# Changing a minibinder's interface with a Treponema glucosaminidase domain

The starting design was a 73-residue helical minibinder, modelled against a glucosaminidase domain-containing protein from Treponema sp.

Target sequence, possibly a single domain: MFDKGVCNESTLVAFFLQQNPTFPKQQITEIAKLYIKESNYEGINSDIAFAQMCLETGYLTFGNLVTPQMNNFCGLGAIDKDHPGESFESVQMGIRAHIQHLHAYSTPEDILIKNELIDNRYKWVKPRGKAQTIFELTKTWAMDSEYGNKIDRILNQMEFK

Starting binder: MTKEQLIRFLKFLIRFGPDEYAEVLEDYLEELENSDDDDDEPDEMFSVIMDQFRHNPDILFVMKALYSYLFRN

Folding the sequences together gives this model.
Amino acid sequence: MFDKGVCNESTLVAFFLQQNPTFPKQQITEIAKLYIKESNYEGINSDIAFAQMCLETGYLTFGNLVTPQMNNFCGLGAIDKDHPGESFESVQMGIRAHIQHLHAYSTPEDILIKNELIDNRYKWVKPRGKAQTIFELTKTWAMDSEYGNKIDRILNQMEFK
Amino acid sequence: MTKEQLIRFLKFLIRFGPDEYAEVLEDYLEELENSDDDDDEPDEMFSVIMDQFRHNPDILFVMKALYSYLFRN
Repeated sequence: MFDKGVCNESTLVAFFLQQNPTFPKQQITEIAKLYIKESNYEGINSDIAFAQMCLETGYLTFGNLVTPQMNNFCGLGAIDKDHPGESFESVQMGIRAHIQHLHAYSTPEDILIKNELIDNRYKWVKPRGKAQTIFELTKTWAMDSEYGNKIDRILNQMEFK
Repeated sequence: MTKEQLIRFLKFLIRFGPDEYAEVLEDYLEELENSDDDDDEPDEMFSVIMDQFRHNPDILFVMKALYSYLFRN
């Protein structure tokens, strides 16, 4: 569901630190605040966006082509050593780019993004606006048959009492 | 890469790649064939396609090999 997320900042932070206990609490608090703010502003479910970031970055361990300094929270352009991925000037801009990219897959073409366009791939997303549920991110956002199930498992853990 | 190179890449991948992804690739091919040259950014479109397949390393490997076969010599 791409409606409103149900987790507040403290819930997101507590969930994240359960998965990655050594990550600095102040940093994940800022990231969680920004995911809620940026998602809500563009009509994107903040729980889904945050869960997707956790999946895509291995709970911010990164550990491959994308480095923490790149502020690339969803692996945009990270293909190989010659194409290590996009870099964004700040944590906020990296999150904004993620939300815009998700907006392209999930939101009808006639509903425009409100912020300045940061995601240089936004125009080229196909299929446009077809992912109405997390399960429709499978074979749209990602050519991985388990992609929606992976996000669903994270959402169930996040929203557990 | 050029628009023509990307069209060749997509046609080959549609013909010889897994059928389950062909519909998405055909959407990209149609966009390229219907777009004006002024609006084309084939490098950006290629990047989005590679992003979608980066979650499938076996297919991504094949796509990289195809690119090398078609364009690096």

Binder helix 3 lay across a surface made largely of loops. At one end, binder E44, M45 and V48 gathered around the target's W124. Further along, D51 and R54 formed salt bridges with target R121 and E56, respectively, while Q52 hydrogen-bonded to target Y105 and nearby backbone. From helix 2, Y21 and V24 rested against target M143, and Y28 and E31 against target K126.

All structures and effects described here were predicted, and none came from binding measurements. Each candidate was made from, and compared with, the best design so far, called the template. Changes always refer to binder residues.

## V24A + R54L

The pair V24A + R54L underperformed in silico. V24 had touched target M143, while R54 had paired with target E56 and hydrogen-bonded to the backbone of C74 and G75. Leucine cannot make those polar interactions, and alanine has less reach than valine. Either could have mattered, but the candidate could not be placed reliably on the target.

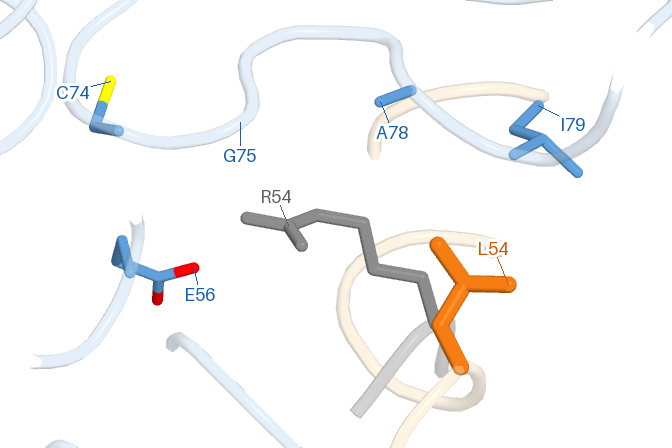
R54L beside target E56, C74 and G75, with the old side chain gray, the new one orange and target residues blue. These views use one predicted model apiece and draw its polar contacts as dashes; the text goes by what most predictions agree on, which may be fewer bonds.

## V48I

V48I was expected to reduce affinity. The valine, on helix 3, had fitted against target R121 and W124, and no dependable binding arrangement emerged with isoleucine. Since the change added only one carbon, the space there was probably tight.

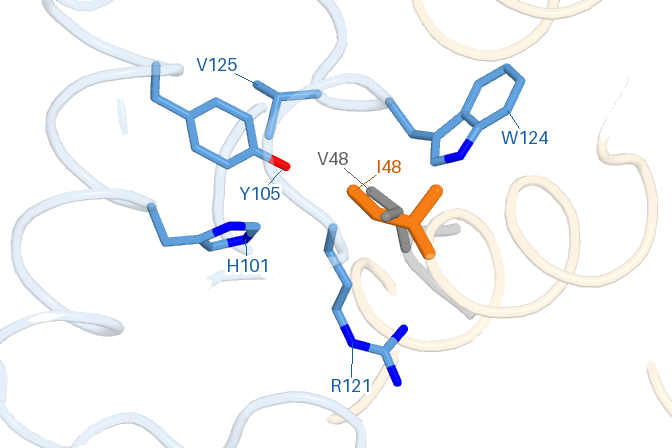
V48I among target Y105, R121, W124 and V125.

## D27L

D27L was predicted to be advantageous, and the candidate became the template. The aspartate on helix 2 had made no lasting target contact. Leucine lay against target K126 and P127, and binder V24 also reached P127. A proline ring and the hydrocarbon stem of a lysine offer nonpolar surface, which plausibly suited leucine better.

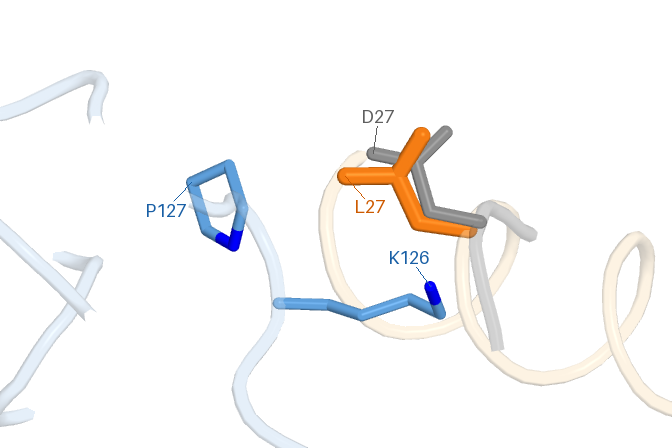
D27L next to target K126 and P127.

## E44Q

E44Q was predicted to be tolerated, with no clear gain, and was not kept. Glutamine preserved the hydrogen bond from helix 3 to target W124 and added some packing against it. Both an amide and a carboxylate can accept a hydrogen bond, so the charge seemed dispensable.

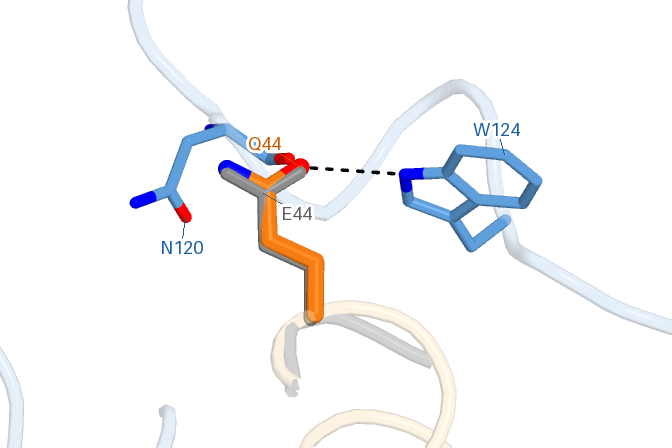
E44Q with target N120 and W124.

## M45I

M45I outperformed the template in silico and was carried forward. Both side chains lay against target W124, while binder E44 lost its hydrogen bond to that residue and K64 its packing against target D80. The contacts therefore did not explain the gain, although the less flexible isoleucine may have presented a better-defined surface to the ring.

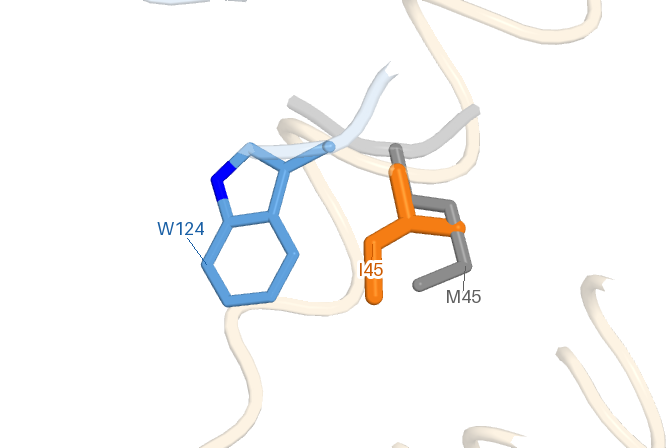
M45I against target W124.

## E20T + I45A

Together, E20T + I45A were predicted to be severely damaging. Position 20 gave up only a marginal contact with target K139. Alanine still reached target W124, but binder E41 no longer did, and V48 lost target V125. Thinner packing around the tryptophan was a plausible cause, though neither change was tested alone.

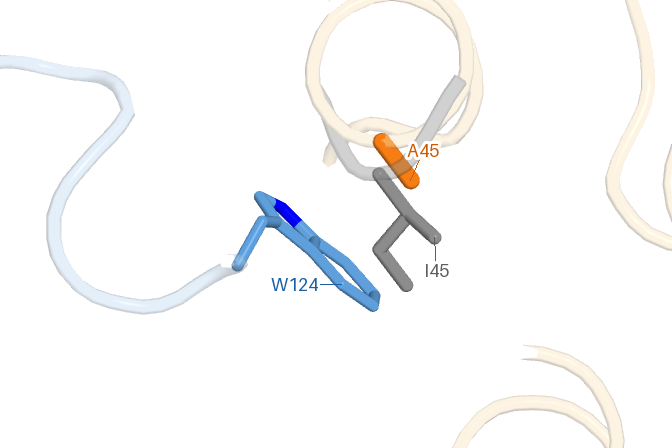
I45A beside target W124.

## K64L

K64L left predicted affinity essentially unchanged, and the template kept its lysine. On helix 4, a salt bridge with target D80 gave way to nonpolar contact with the adjacent I79. The two interactions appeared to be of similar value.

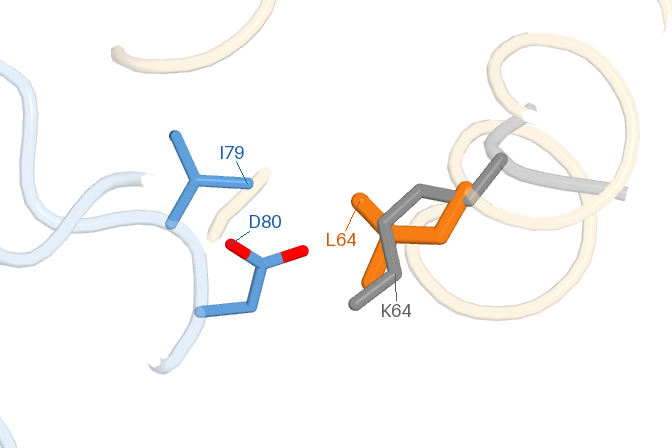
K64L near target I79 and D80.

## E20R + Y28N + I45T

The candidate carrying E20R + Y28N + I45T underperformed in silico. Arginine found no stable partner. Asparagine lost the tyrosine's hydrogen bond to the backbone of target K126 and only grazed that residue, while threonine scarcely reached target W124. Binder L27 and E31 also lost interactions with K126, suggesting that the smaller, polar side chains loosened both patches.

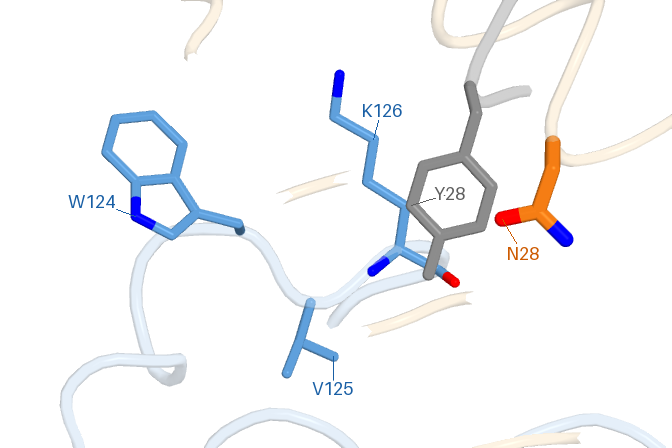
Y28N alongside target W124, V125 and K126.

## Y21F

Y21F was predicted to be neutral and was not adopted. Phenylalanine kept the ring's contacts with target K139 and M143 but lacked the hydrogen bond to the M143 backbone. The hydroxyl thus seemed to contribute little.

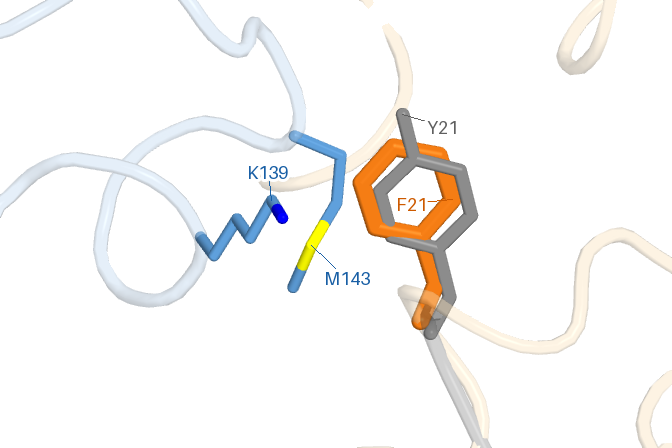
Y21F with target K139 and M143.

## Y28W + Q52M

Y28W + Q52M was expected to reduce affinity sharply. Tryptophan touched target W124 and K126 but lost the hydrogen bond to the latter's backbone. Methionine retained the contacts with target M143, yet could not reproduce glutamine's bonds to Y105 and the backbone of K126 and T140. Loss of that polar network was a likely cause, although the bulkier ring may have contributed.

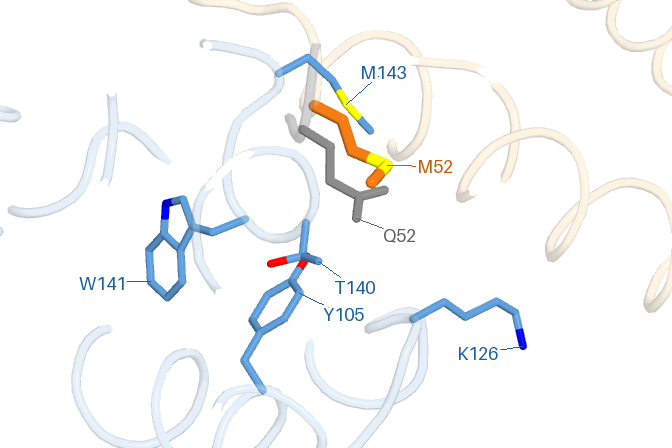
Q52M among target Y105, K126, T140 and M143.

## R54E + H55I

R54E + H55I underperformed by a wide margin in silico. Both original residues had engaged target E56, and H55, just beyond helix 3, had also nestled against target A142 and Y147. No trustworthy complex was obtained. Glutamate would be expected to repel E56, and an isoleucine side chain could not hydrogen-bond to it.

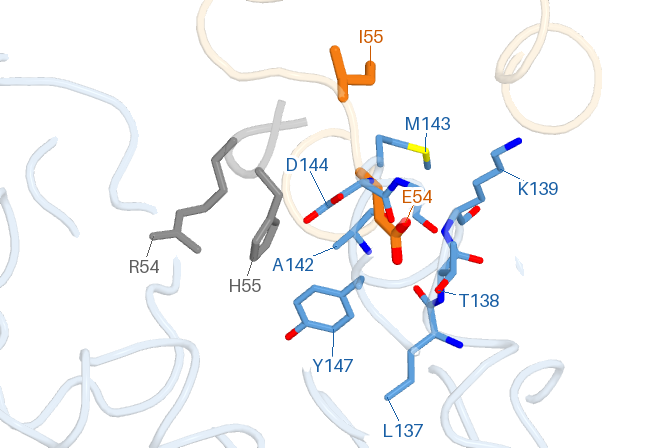
R54E + H55I laid onto the earlier design's pose, near target A142, M143 and Y147.

## I45F

I45F was predicted to be highly damaging. Isoleucine had sat against target W124, whereas the phenylalanine candidate had no convincing placement. Since both methionine and isoleucine had been accommodated, the rigid ring was probably the wrong shape for the space. Hydrophobicity alone did not appear sufficient.

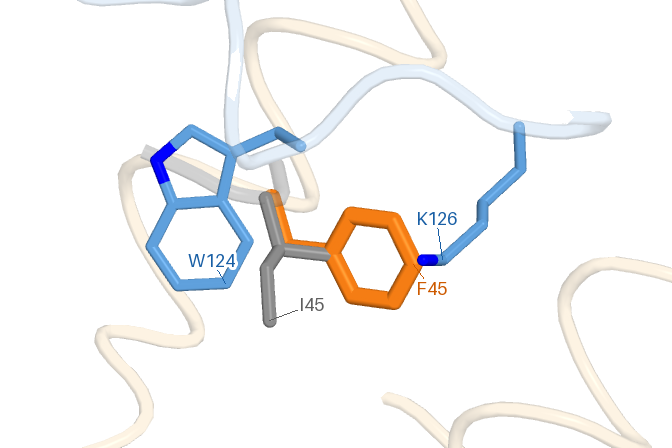
I45F near target W124 and K126.

## D40M + Q52D + F53L

A large reduction in affinity was expected from D40M + Q52D + F53L. The binder shifted, with methionine settling against target R121 and W124. Aspartate paired with target K130 in place of glutamine's hydrogen-bond network, and binder positions 21, 24, 52 and 53 all lost their packing against target M143. The new contacts apparently could not compensate, though no single change could be blamed.

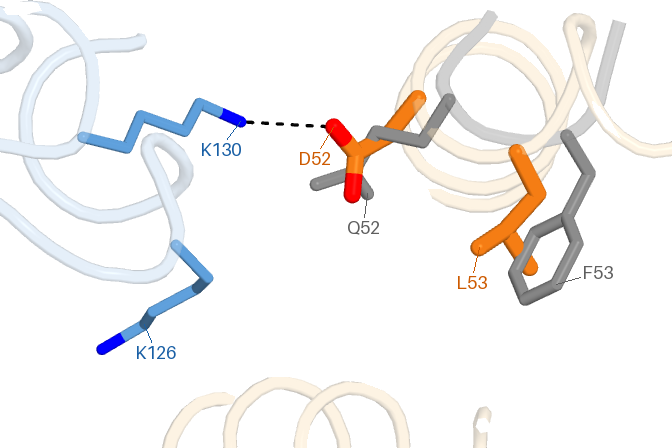
Q52D + F53L near target K126 and K130, with the old binder laid onto the new pose.

## E20I + R54N

E20I + R54N was predicted to be damaging. Isoleucine made no persistent contact. Asparagine bonded to the backbone of target A78 but gave up arginine's interactions with E56, G75 and I79, and helix 4 lost contacts with target I79 and D80. As with the earlier replacements of R54, the result suggested a need for length and positive charge without isolating it.

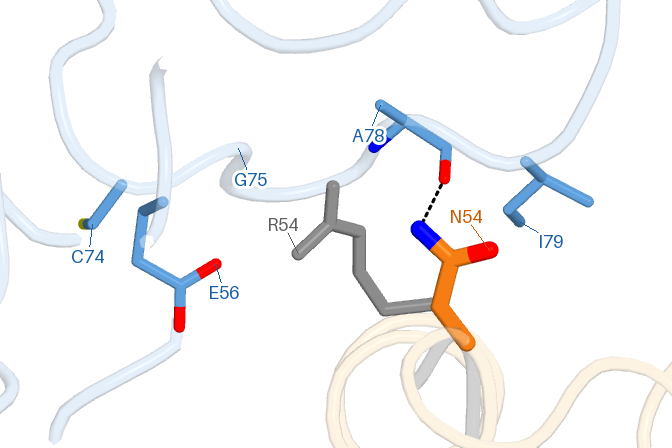
R54N among target E56, G75, A78 and I79.

## Y21D + D51E

In silico, Y21D + D51E greatly underperformed the template. Aspartate formed a salt bridge with target K139 but lost the hydrogen bond to M143. Glutamate kept the partners of D51, namely target L76, G77 and R121, yet binder L27, V48 and Q52 each lost some packing. Removing the ring at 21, lengthening the acid at 51, or both may have disturbed the fit.

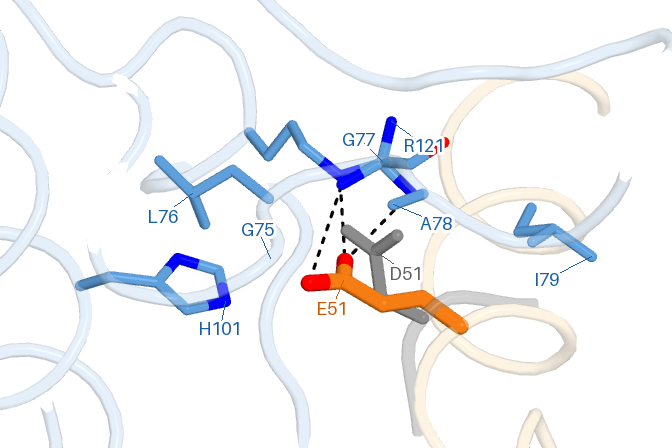
D51E beside target L76, G77 and R121.

## E31N + E44Q + L60H

E31N + E44Q + L60H was expected to enhance affinity, and all three changes entered the template. Asparagine stayed against target K126 without the salt bridge, glutamine turned a glancing contact with target W124 into packing and a hydrogen bond, and histidine remained against target I79. Binder F46 and K64 also reached I79, while R54 exchanged it for A78. E44Q alone had been neutral on an earlier template, so the gain may have depended on its companions or the new background.

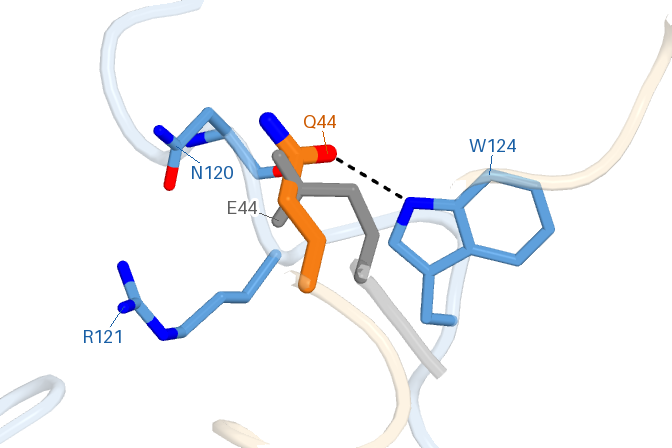
E44Q with target N120, R121 and W124.

## D40N + F46I

D40N + F46I underperformed the new template in silico. Loop position 40 only brushed target W124 with either side chain, whereas isoleucine lost phenylalanine's contact with target I79. Binder K64 lost I79 too, and R54 its bond to the target's G75 backbone. Although contacts appeared elsewhere, a poorer fit along this target loop may have outweighed them.

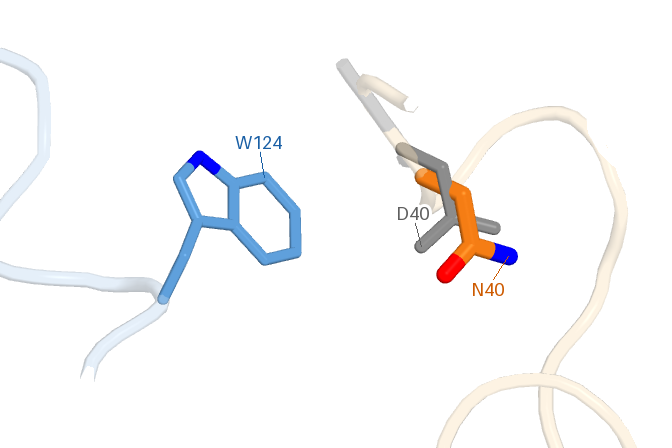
D40N near target W124.

## Y28H + D40K

Y28H + D40K was predicted to be advantageous, and both changes were retained. Histidine stayed against target K126 without tyrosine's backbone hydrogen bond. Lysine lay against target W124, which aspartate had hardly reached, and binder Y21 regained target K139. A lysine's long stem and positive charge both suit an aromatic face, offering one explanation, but the credit could not be divided.

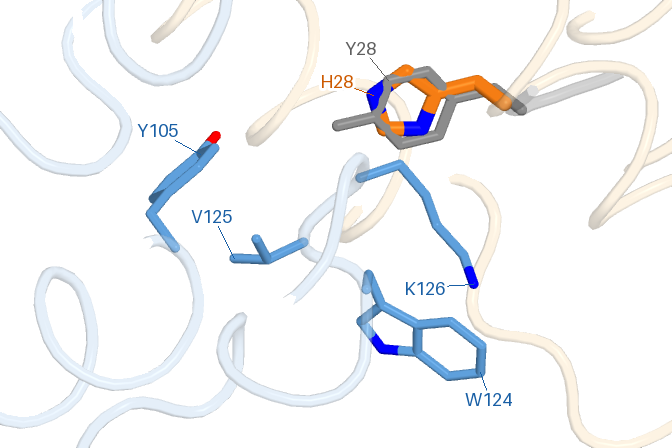
Y28H beside target W124, V125 and K126.

## L13A + F46W + R72S

L13A + F46W + R72S was expected to reduce affinity and was discarded. Tryptophan made only faint contact with target I79 despite its size, and serine removed a salt bridge with target D82. Binder Y21 also lost interactions. Position 13, on helix 1, had no regular target partner, so any effect there was probably through the binder's own fold.

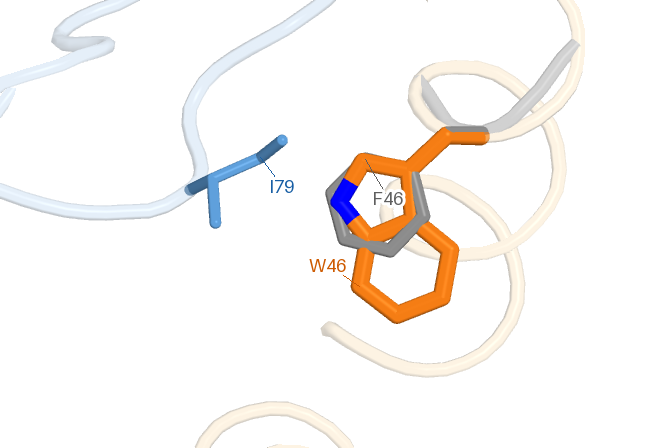
F46W next to target I79.

## D27L + Y28H + E31N + D40K + E44Q + M45I + L60H

The best design combined these seven changes. It far outperformed the starting design in silico, and its interface was predicted with confidence.

Final binder: MTKEQLIRFLKFLIRFGPDEYAEVLELHLENLENSDDDDKEPDQIFSVIMDQFRHNPDIHFVMKALYSYLFRN

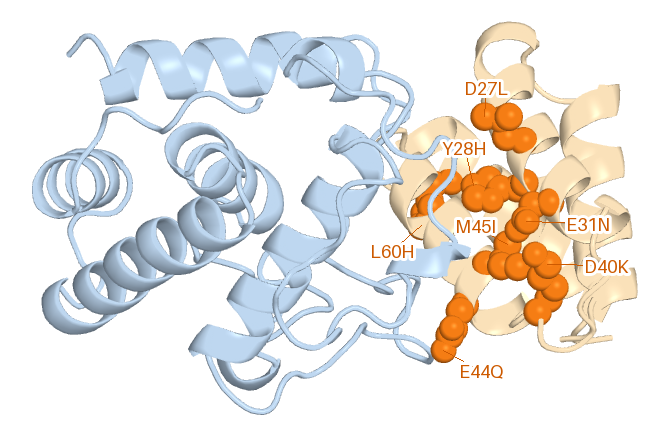
The final complex, with the target pale blue, the binder pale orange and side chains that differ from the start as orange spheres.

The predictions favored preserving a polar center on and just after binder helix 3. D51 paired with target R121, the Q52 amide bonded to target Y105 and nearby backbone, and R54 and H55 engaged target E56. Every candidate that altered these positions fared worse, although each carried more than one change.

Around target W124, they favored closely fitted aliphatic side chains, with isoleucine at binder position 45 and valine at 48. Glutamine at 44 and lysine at 40 completed that patch. Leucine at 27, against target P127, was supported by a change made alone. Less direct evidence favored keeping rings at 21 and 53 against target M143, and phenylalanine at 46 against target I79.

The models were more forgiving of losing the hydroxyl at 21 or the charge at 44 or 64. They argued against extra bulk at 48, an aromatic ring at 45 and, less certainly, small residues at 45. They also disfavored giving up the central hydrogen bonds and salt bridges, even when new contacts formed elsewhere.